# Reading a nanobody interface with transcription factor E

The target is the TFE/IIEalpha-type helix-turn-helix domain of transcription factor E from Haloarcula marismortui. The site spans helices, a connecting loop and neighbouring strands, and mixes aromatic side chains with charged ones. The binder is a nanobody (VHH) of 122 residues.

Target sequence: EDPVIQKYLHELVGPKGMPVAAAPPDGEVTDEELAEELGLELNDVRRALFILYENDLATYRRLRDEDSGWLTYLWTFQYEKIP

Starting nanobody: ELQLVESGGGLVQAGGSLTVSCAASGFTSPFSASGWSRQAPGKERELVAGIDWLGRPYYADTVKGRFTISRDNAKNTLYLQMNSLKPEDTAMYYCAREYLPDTPGSKRTFYWGQGTQVTVSG

Backbone model:
Amino acid sequence: EDPVIQKYLHELVGPKGMPVAAAPPDGEVTDEELAEELGLELNDVRRALFILYENDLATYRRLRDEDSGWLTYLWTFQYEKIP
Amino acid sequence: ELQLVESGGGLVQAGGSLTVSCAASGFTSPFSASGWSRQAPGKERELVAGIDWLGRPYYADTVKGRFTISRDNAKNTLYLQMNSLKPEDTAMYYCAREYLPDTPGSKRTFYWGQGTQVTVSG
Repeated sequence: EDPVIQKYLHELVGPKGMPVAAAPPDGEVTDEELAEELGLELNDVRRALFILYENDLATYRRLRDEDSGWLTYLWTFQYEKIP
Repeated sequence: ELQLVESGGGLVQAGGSLTVSCAASGFTSPFSASGWSRQAPGKERELVAGIDWLGRPYYADTVKGRFTISRDNAKNTLYLQMNSLKPEDTAMYYCAREYLPDTPGSKRTFYWGQGTQVTVSG
């Protein structure tokens, strides 16, 4: 990975968000899957995703959770937009 | 202690308006979704309106255009403005909110209030 990109991501999401930003999956992922896989608190994952979303580095599509009735988000990372 | 307390329910004539409120205490995460569900006698509980954890409102088709959900984060209070009420809107209205555990890898859970009754006479 490019050290300049790594420094940029670290400055953007901070040390707690860096595990989320540093190894994006190739496909779609939920916030709970990221939290489980990375061993992180869900709130920290959501904070990192929110920052990435605000900077056009992640996007999502919404799915309705049939069991709870609440929406679930499937996240896709968009690192091709890093200058 | 985590609490959700609904208020503002009552009897209203068809075509009228009513606002229900939900005061939350003990919830500290800014990244939690919240919303309103309702349950009429003999029917399953259905989601009426929500604000997702990114702050975006969404509505069931049956209430879209008539109901408006909003949130006052300073008061930790969720509102549902209901206009053009119909007898079919008669139900117990429940406030709900995500709770995000501090335990790494844990899944979200949902907390519910006791409900407030809305009755629309035609």

All structures and binding effects here, however plausible, are computed predictions rather than measurements. Numbering runs sequentially along each chain and follows no antibody scheme. Each mutant is made from, and compared with, the best design so far, called the baseline.

## 1. F31Y and Y58V

Is the mutant carrying F31Y and Y58V better than the baseline, worse or tied?

It is a predicted tie, so the baseline stays. In CDR1, tyrosine lies against the target's Arg46, Arg47 and Phe50 just as phenylalanine does. In CDR2, valine only grazes the target's Leu71, where Tyr58 had packed. New contacts elsewhere, including a salt bridge from binder Asp52 to target Arg62, may offset that loss.

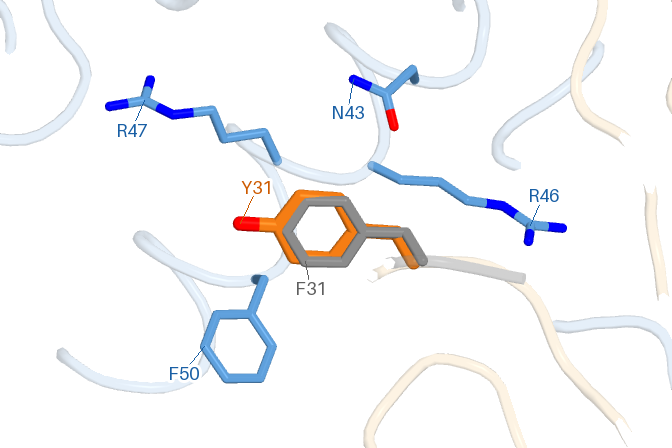
F31Y, with the old side chain in gray, the new one in orange, and target residues Asn43, Arg46, Arg47 and Phe50 in blue. Dashes in these pictures mark polar contacts in a single prediction; the text counts only contacts that most of the models share.

## 2. W53V and P104H

How does the mutant with W53V and P104H compare with the baseline in affinity?

Its predicted affinity falls short, and it is dropped. In the baseline, Trp53 of CDR2 rests on the target's Arg46, Tyr73 and Trp75, and Pro104 of CDR3 on target residues Gly39 to Glu41. The mutant cannot be placed reliably, so its contacts are unknown. Valine may be too small to replace the ring, but either substitution could be responsible.

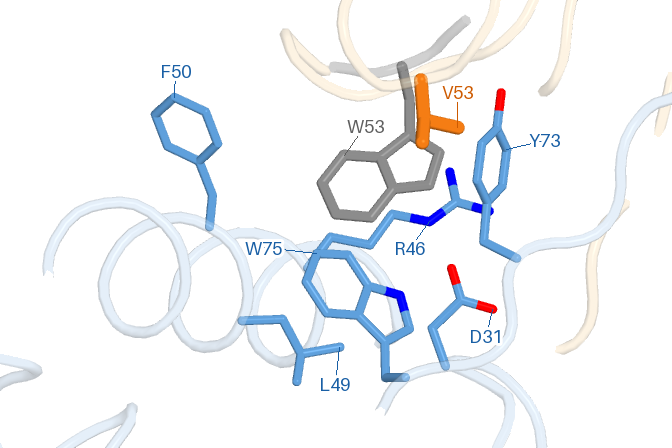
W53V among target residues Arg46, Phe50, Tyr73 and Trp75.

## 3. S32E and W53F

How does the mutant with S32E and W53F bind, relative to the baseline?

It is predicted to bind more tightly and becomes the baseline. Binder Phe53 keeps tryptophan's packing on the target's Arg46, Tyr73 and Trp75, while CDR1 position 32 only brushes Arg46 before and after. Binder Asp52 trades its hydrogen bond to target Tyr73 for a salt bridge with target Arg62. The smaller ring may seat CDR2 better, though neither substitution is tested alone.

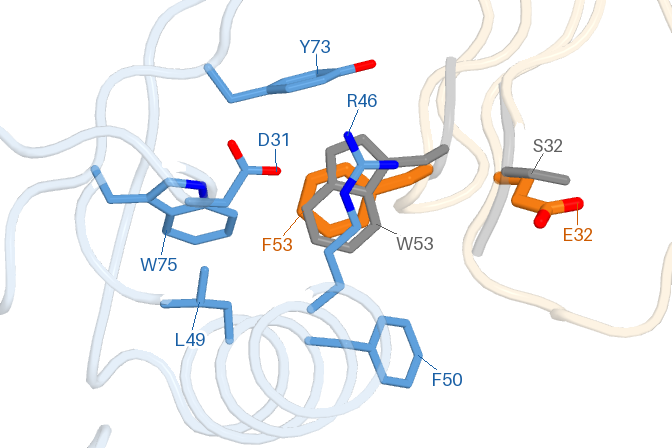
W53F and S32E with target residues Arg46, Phe50, Tyr73 and Trp75.

## 4. A33E

Is there any binding benefit from A33E?

None; it is a predicted liability, and the baseline stands. In CDR1, Ala33 makes only glancing contacts, whereas glutamate hydrogen-bonds to the target's Tyr73. However, binder Leu54 leaves target Trp75, and binder Arg108 loses its salt bridge with target Glu32. The new bond apparently does not repay these disturbances.

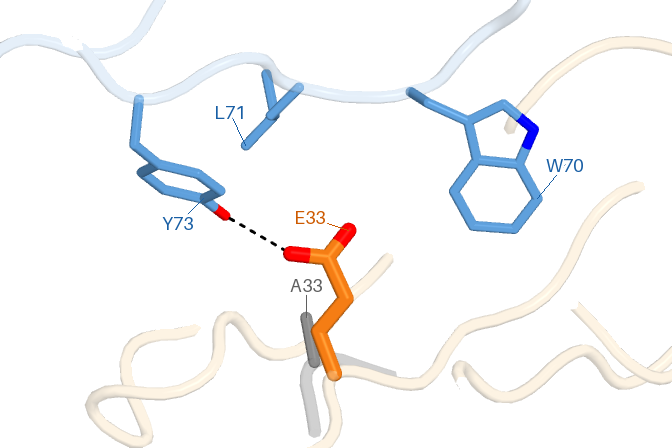
A33E beside target residues Trp70, Leu71 and Tyr73.

## 5. A33E, R56Y and T103G

Better, worse or tied: where do A33E, R56Y and T103G land together?

Better, by prediction, and all three enter the baseline. Binder Glu33 again hydrogen-bonds to target Tyr73, but now also packs on the target's Trp70 and Leu71 and bonds to the Leu71 backbone. In CDR2, Tyr56 keeps arginine's hydrogen bond to target Tyr53 and adds packing against it. In CDR3, Gly103 makes a backbone hydrogen bond to target Glu41, which threonine hardly reached.

Since A33E alone was unfavorable, one or both companions seem to change how the glutamate fits.

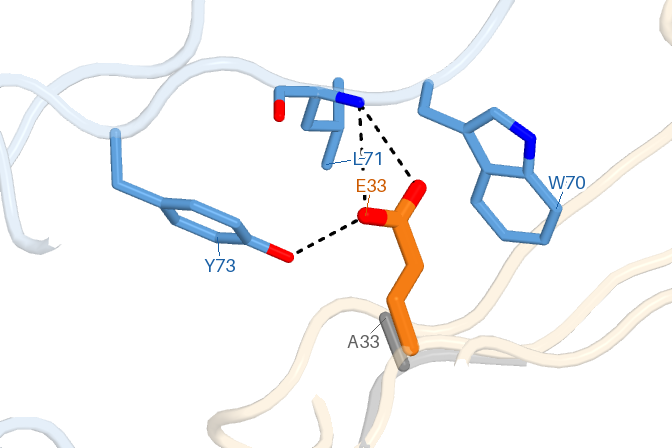
A33E with target residues Trp70, Leu71 and Tyr73.

## 6. L100I

How does the affinity of the L100I mutant compare with the baseline's?

The predictions match closely, and leucine stays. At this CDR3 position, both isomers sit against the target's Leu42, Asn43 and Arg46, suggesting that the branch point matters little here.

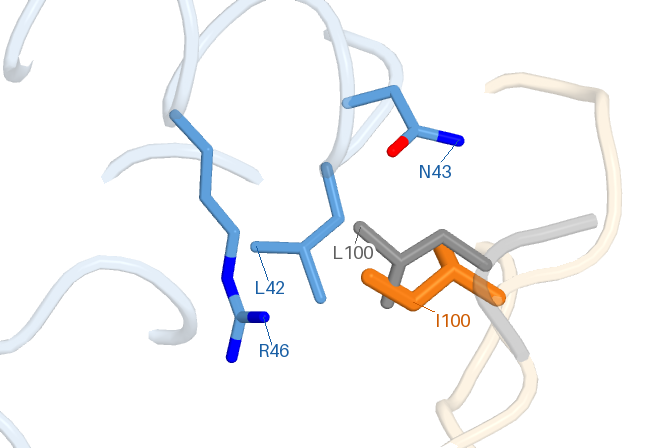
L100I beside target residues Leu42, Asn43 and Arg46.

## 7. E33A, F53W and Y56R

What happens to binding with E33A, F53W and Y56R?

It is predicted to be far weaker, so these reversions are discarded. Binder Ala33 still touches target Trp70, but a methyl group cannot make glutamate's hydrogen bonds. Binder Trp53 and Arg56 retain the main packing partners, while Asp52 loses its bond to target Tyr60 and its packing on target Arg62. The cost cannot be assigned to any single substitution.

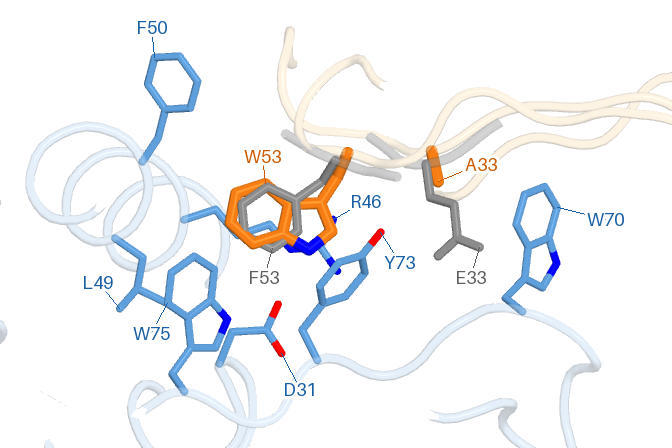
F53W and E33A with target residues Arg46, Trp70, Tyr73 and Trp75.

## 8. E32D and E33Q

Does binding gain anything from E32D and E33Q in the binder's CDR1?

No, the pair is a large predicted liability and is dropped. Binder Asp32 has no stable contact, though its predecessor had little to lose. Gln33 preserves the packing and the bond to the target's Leu71 backbone, but lacks the hydrogen bond to target Tyr73. A carboxylate may suit that tyrosine better than an amide does, although shortening residue 32 could also unsettle the loop.

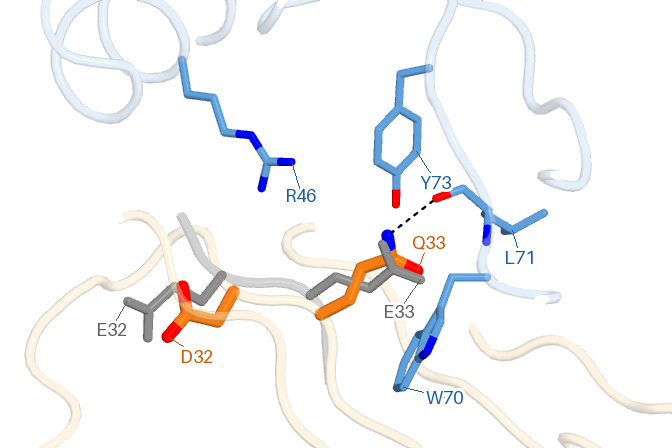
E33Q and E32D with target residues Arg46, Trp70, Leu71 and Tyr73.

## 9. Y56G, P57N and Y58F

Should the mutant with Y56G, P57N and Y58F be tagged better, worse or tied?

Far worse, as modelled, and the baseline holds. Binder Gly56 gives up both the packing and the hydrogen bond to target Tyr53. Asn57, like proline, only skims target Arg62, and Phe58 keeps target Leu71 while exchanging Arg62 for Trp70. Losing the ring at 56 is a plausible cause, as is a floppier CDR2 once glycine arrives and proline leaves.

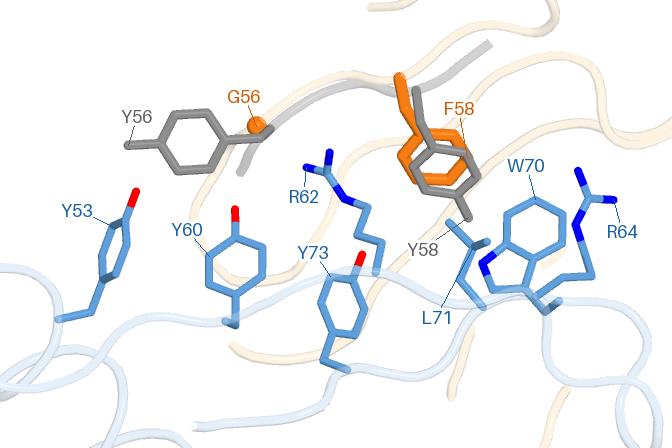
Y58F and Y56G with target residues Tyr53, Arg62, Trp70 and Leu71.

## 10. E33P

Where does the E33P mutant stand against the baseline in affinity?

It is predicted to fall far short, so glutamate remains. Proline loses the contacts with the target's Trp70, Leu71 and Tyr73 and merely grazes Arg46. This single substitution supports a role for binder Glu33 in the present baseline, though proline may also distort the CDR1 backbone.

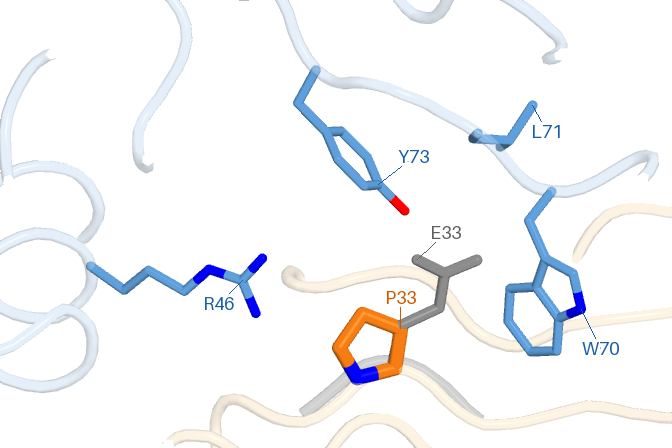
E33P with target residues Arg46, Trp70, Leu71 and Tyr73.

## 11. F31W and L54R

How tightly does the mutant with F31W and L54R bind, compared with the baseline?

Far more weakly, according to the prediction, and neither substitution is kept. Binder Trp31 preserves phenylalanine's contacts. Leu54 of CDR2 had nestled among the target's Phe50, Tyr53, Tyr60, Tyr73 and Trp75. Arginine adds hydrogen bonds to Tyr53 and Tyr60, but leaves Tyr73 and Trp75 and brings positive charge near target Arg62. That makes L54R the likelier cause, although the bulkier Trp31 may contribute.

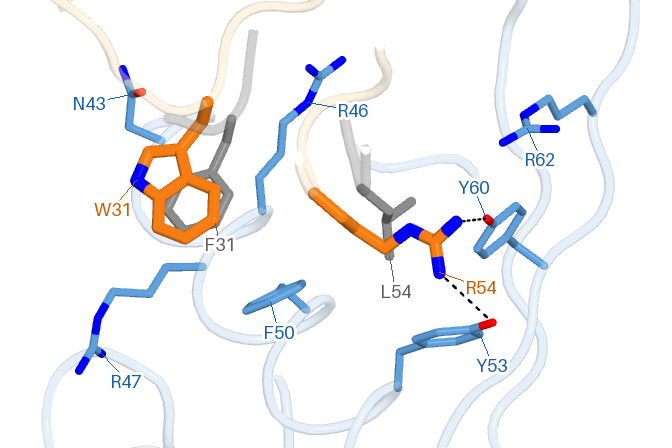
L54R and F31W with target residues Arg46, Phe50, Tyr53, Tyr60 and Arg62.

## 12. D52E

Does D52E offer a binding benefit?

None; it is computed to be a serious liability, and aspartate stays. Glutamate retains the hydrogen bond to target Tyr60 and the salt bridge with target Arg62, and now presses on target Leu71. Meanwhile, binder Glu33 loses its packing on Leu71, Leu54 on target Tyr53, and framework Leu47 on target Arg64. With charge unchanged, the extra methylene probably displaces its neighbours.

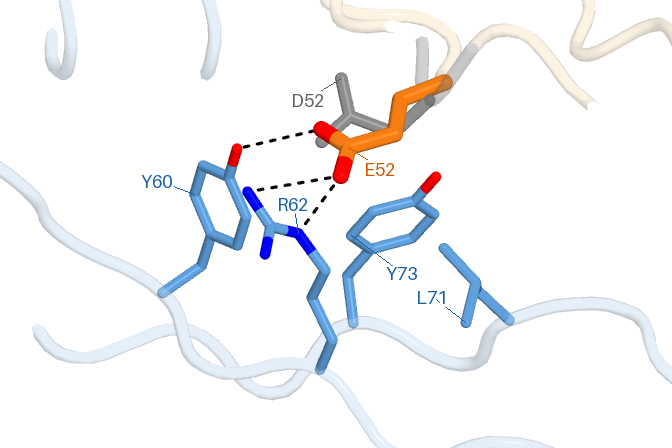
D52E among target residues Tyr60, Arg62, Leu71 and Tyr73.

## 13. F31D and R108L

Do F31D and R108L make the design better, worse or no different?

Far worse in the prediction, leaving the baseline unchanged. No dependable model of this complex emerges, so only the old contacts offer clues. Aspartate removes the ring that covered the target's Arg46, Arg47 and Phe50. In CDR3, leucine would relieve Arg108's closeness to the like-charged target Arg46, but cannot reproduce its salt bridge with target Glu32. Either loss could matter.

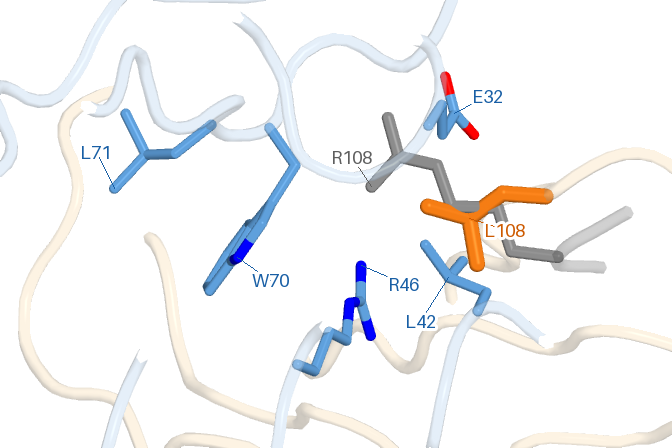
R108L with target residues Glu32, Leu42, Arg46, Trp70 and Leu71.

## 14. E33A, F53W and G103S

How does affinity with E33A, F53W and G103S measure up to the baseline?

It is expected to fall short, and the mutant is set aside. Binder Ala33 loses the hydrogen bonds to the target's Leu71 and Tyr73, Trp53 loses contact with Tyr73, and Ser103 scarcely meets target Glu41. The penalty is smaller than in mutant 7, which shares E33A and F53W. This hints that keeping binder Tyr56 helps, although the mutants also differ at 103.

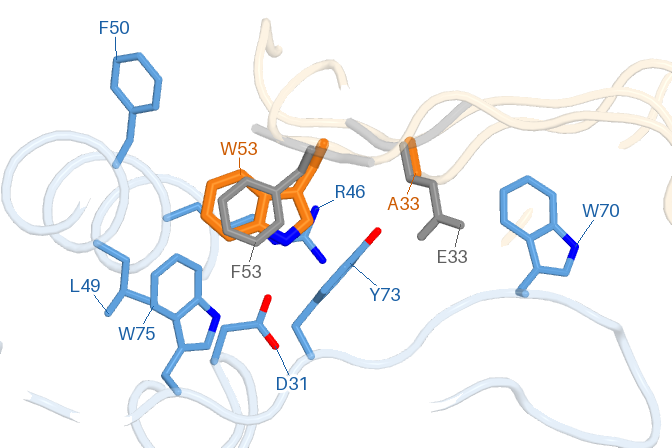
F53W and E33A beside target residues Arg46, Trp70, Tyr73 and Trp75.

## 15. E98W and L100Y

How do E98W and L100Y in CDR3 affect binding?

The mutant is modelled to bind far more weakly and is not carried forward. Binder Trp98 still contacts target Trp70 but forfeits the salt bridge with target Arg46, which pairs with binder Glu33 instead. Tyr100 stays against the target's Leu42 and Arg46, while binder Ser29 and Phe31 lose their hydrogen bonds to the target. Lost charge and added bulk may both disturb this region.

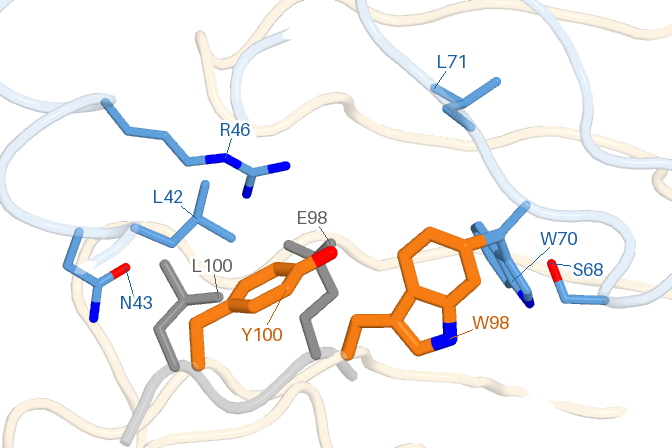
L100Y and E98W with target residues Leu42, Asn43, Arg46 and Trp70.

## 16. P104N

Does any binding benefit come from P104N?

Yes, a predicted benefit, and this mutant becomes the baseline. Pro104 in CDR3 only brushes the target's Gly39 and Glu41, whereas Asn104 hydrogen-bonds to Glu41 through its backbone. Proline has no backbone NH and restricts loop shape, so the gain may owe more to its removal than to asparagine's side chain. Farther away, the backbone of binder Tyr56 gains a bond to target Arg62.

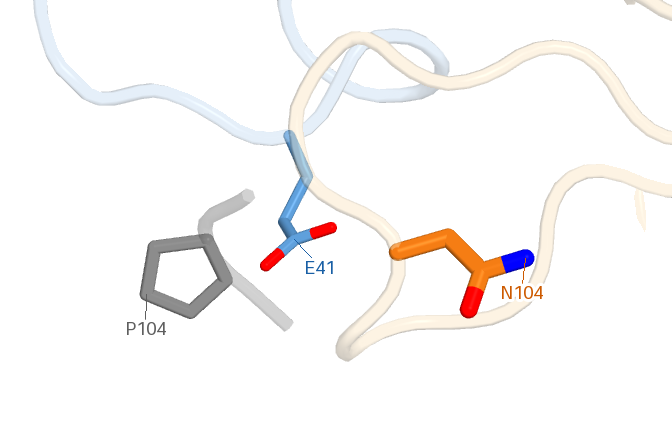
P104N near target Glu41, with the old binder laid onto the new pose.

## The resulting design

Mutant 16 is the best overall and is predicted to bind far better than the start. It carries S32E, A33E, W53F, R56Y, T103G and P104N.

Final nanobody: ELQLVESGGGLVQAGGSLTVSCAASGFTSPFEESGWSRQAPGKERELVAGIDFLGYPYYADTVKGRFTISRDNAKNTLYLQMNSLKPEDTAMYYCAREYLPDGNGSKRTFYWGQGTQVTVSG

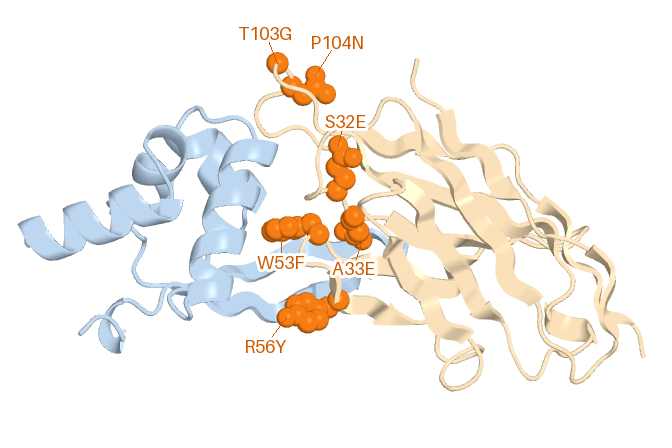
The whole final complex, with the target in pale blue, the binder in pale orange and the side chains that differ from the start as orange spheres.

## What this target wants from a binder

The predictions favor nonpolar cover for the target's aromatic surface: a ring at binder position 31, phenylalanine at 53, leucine at 54, and a tyrosine at 56 that both packs and hydrogen-bonds. These preferences come from combined substitutions, so individual credit is uncertain. Position 100 accepts either leucine or isoleucine.

Around that core, they favor precisely placed charges. Binder Asp52 pairs with target Arg62, binder Glu98 with target Arg46, and binder Arg108 with target Glu32. Binder Glu33 engages the target strand from Trp70 to Tyr73, but is favored only in designs that also gained Tyr56 and Gly103. In CDR3, glycine at 103 and asparagine at 104 let the backbone bond to target Glu41.

The predictions argue against lengthening Asp52 and against proline at 33 or 104. With less certainty, they also disfavor removing the rings at 31, 53 or 56, putting positive charge at 54, and replacing the salt-bridging residues with hydrophobic ones.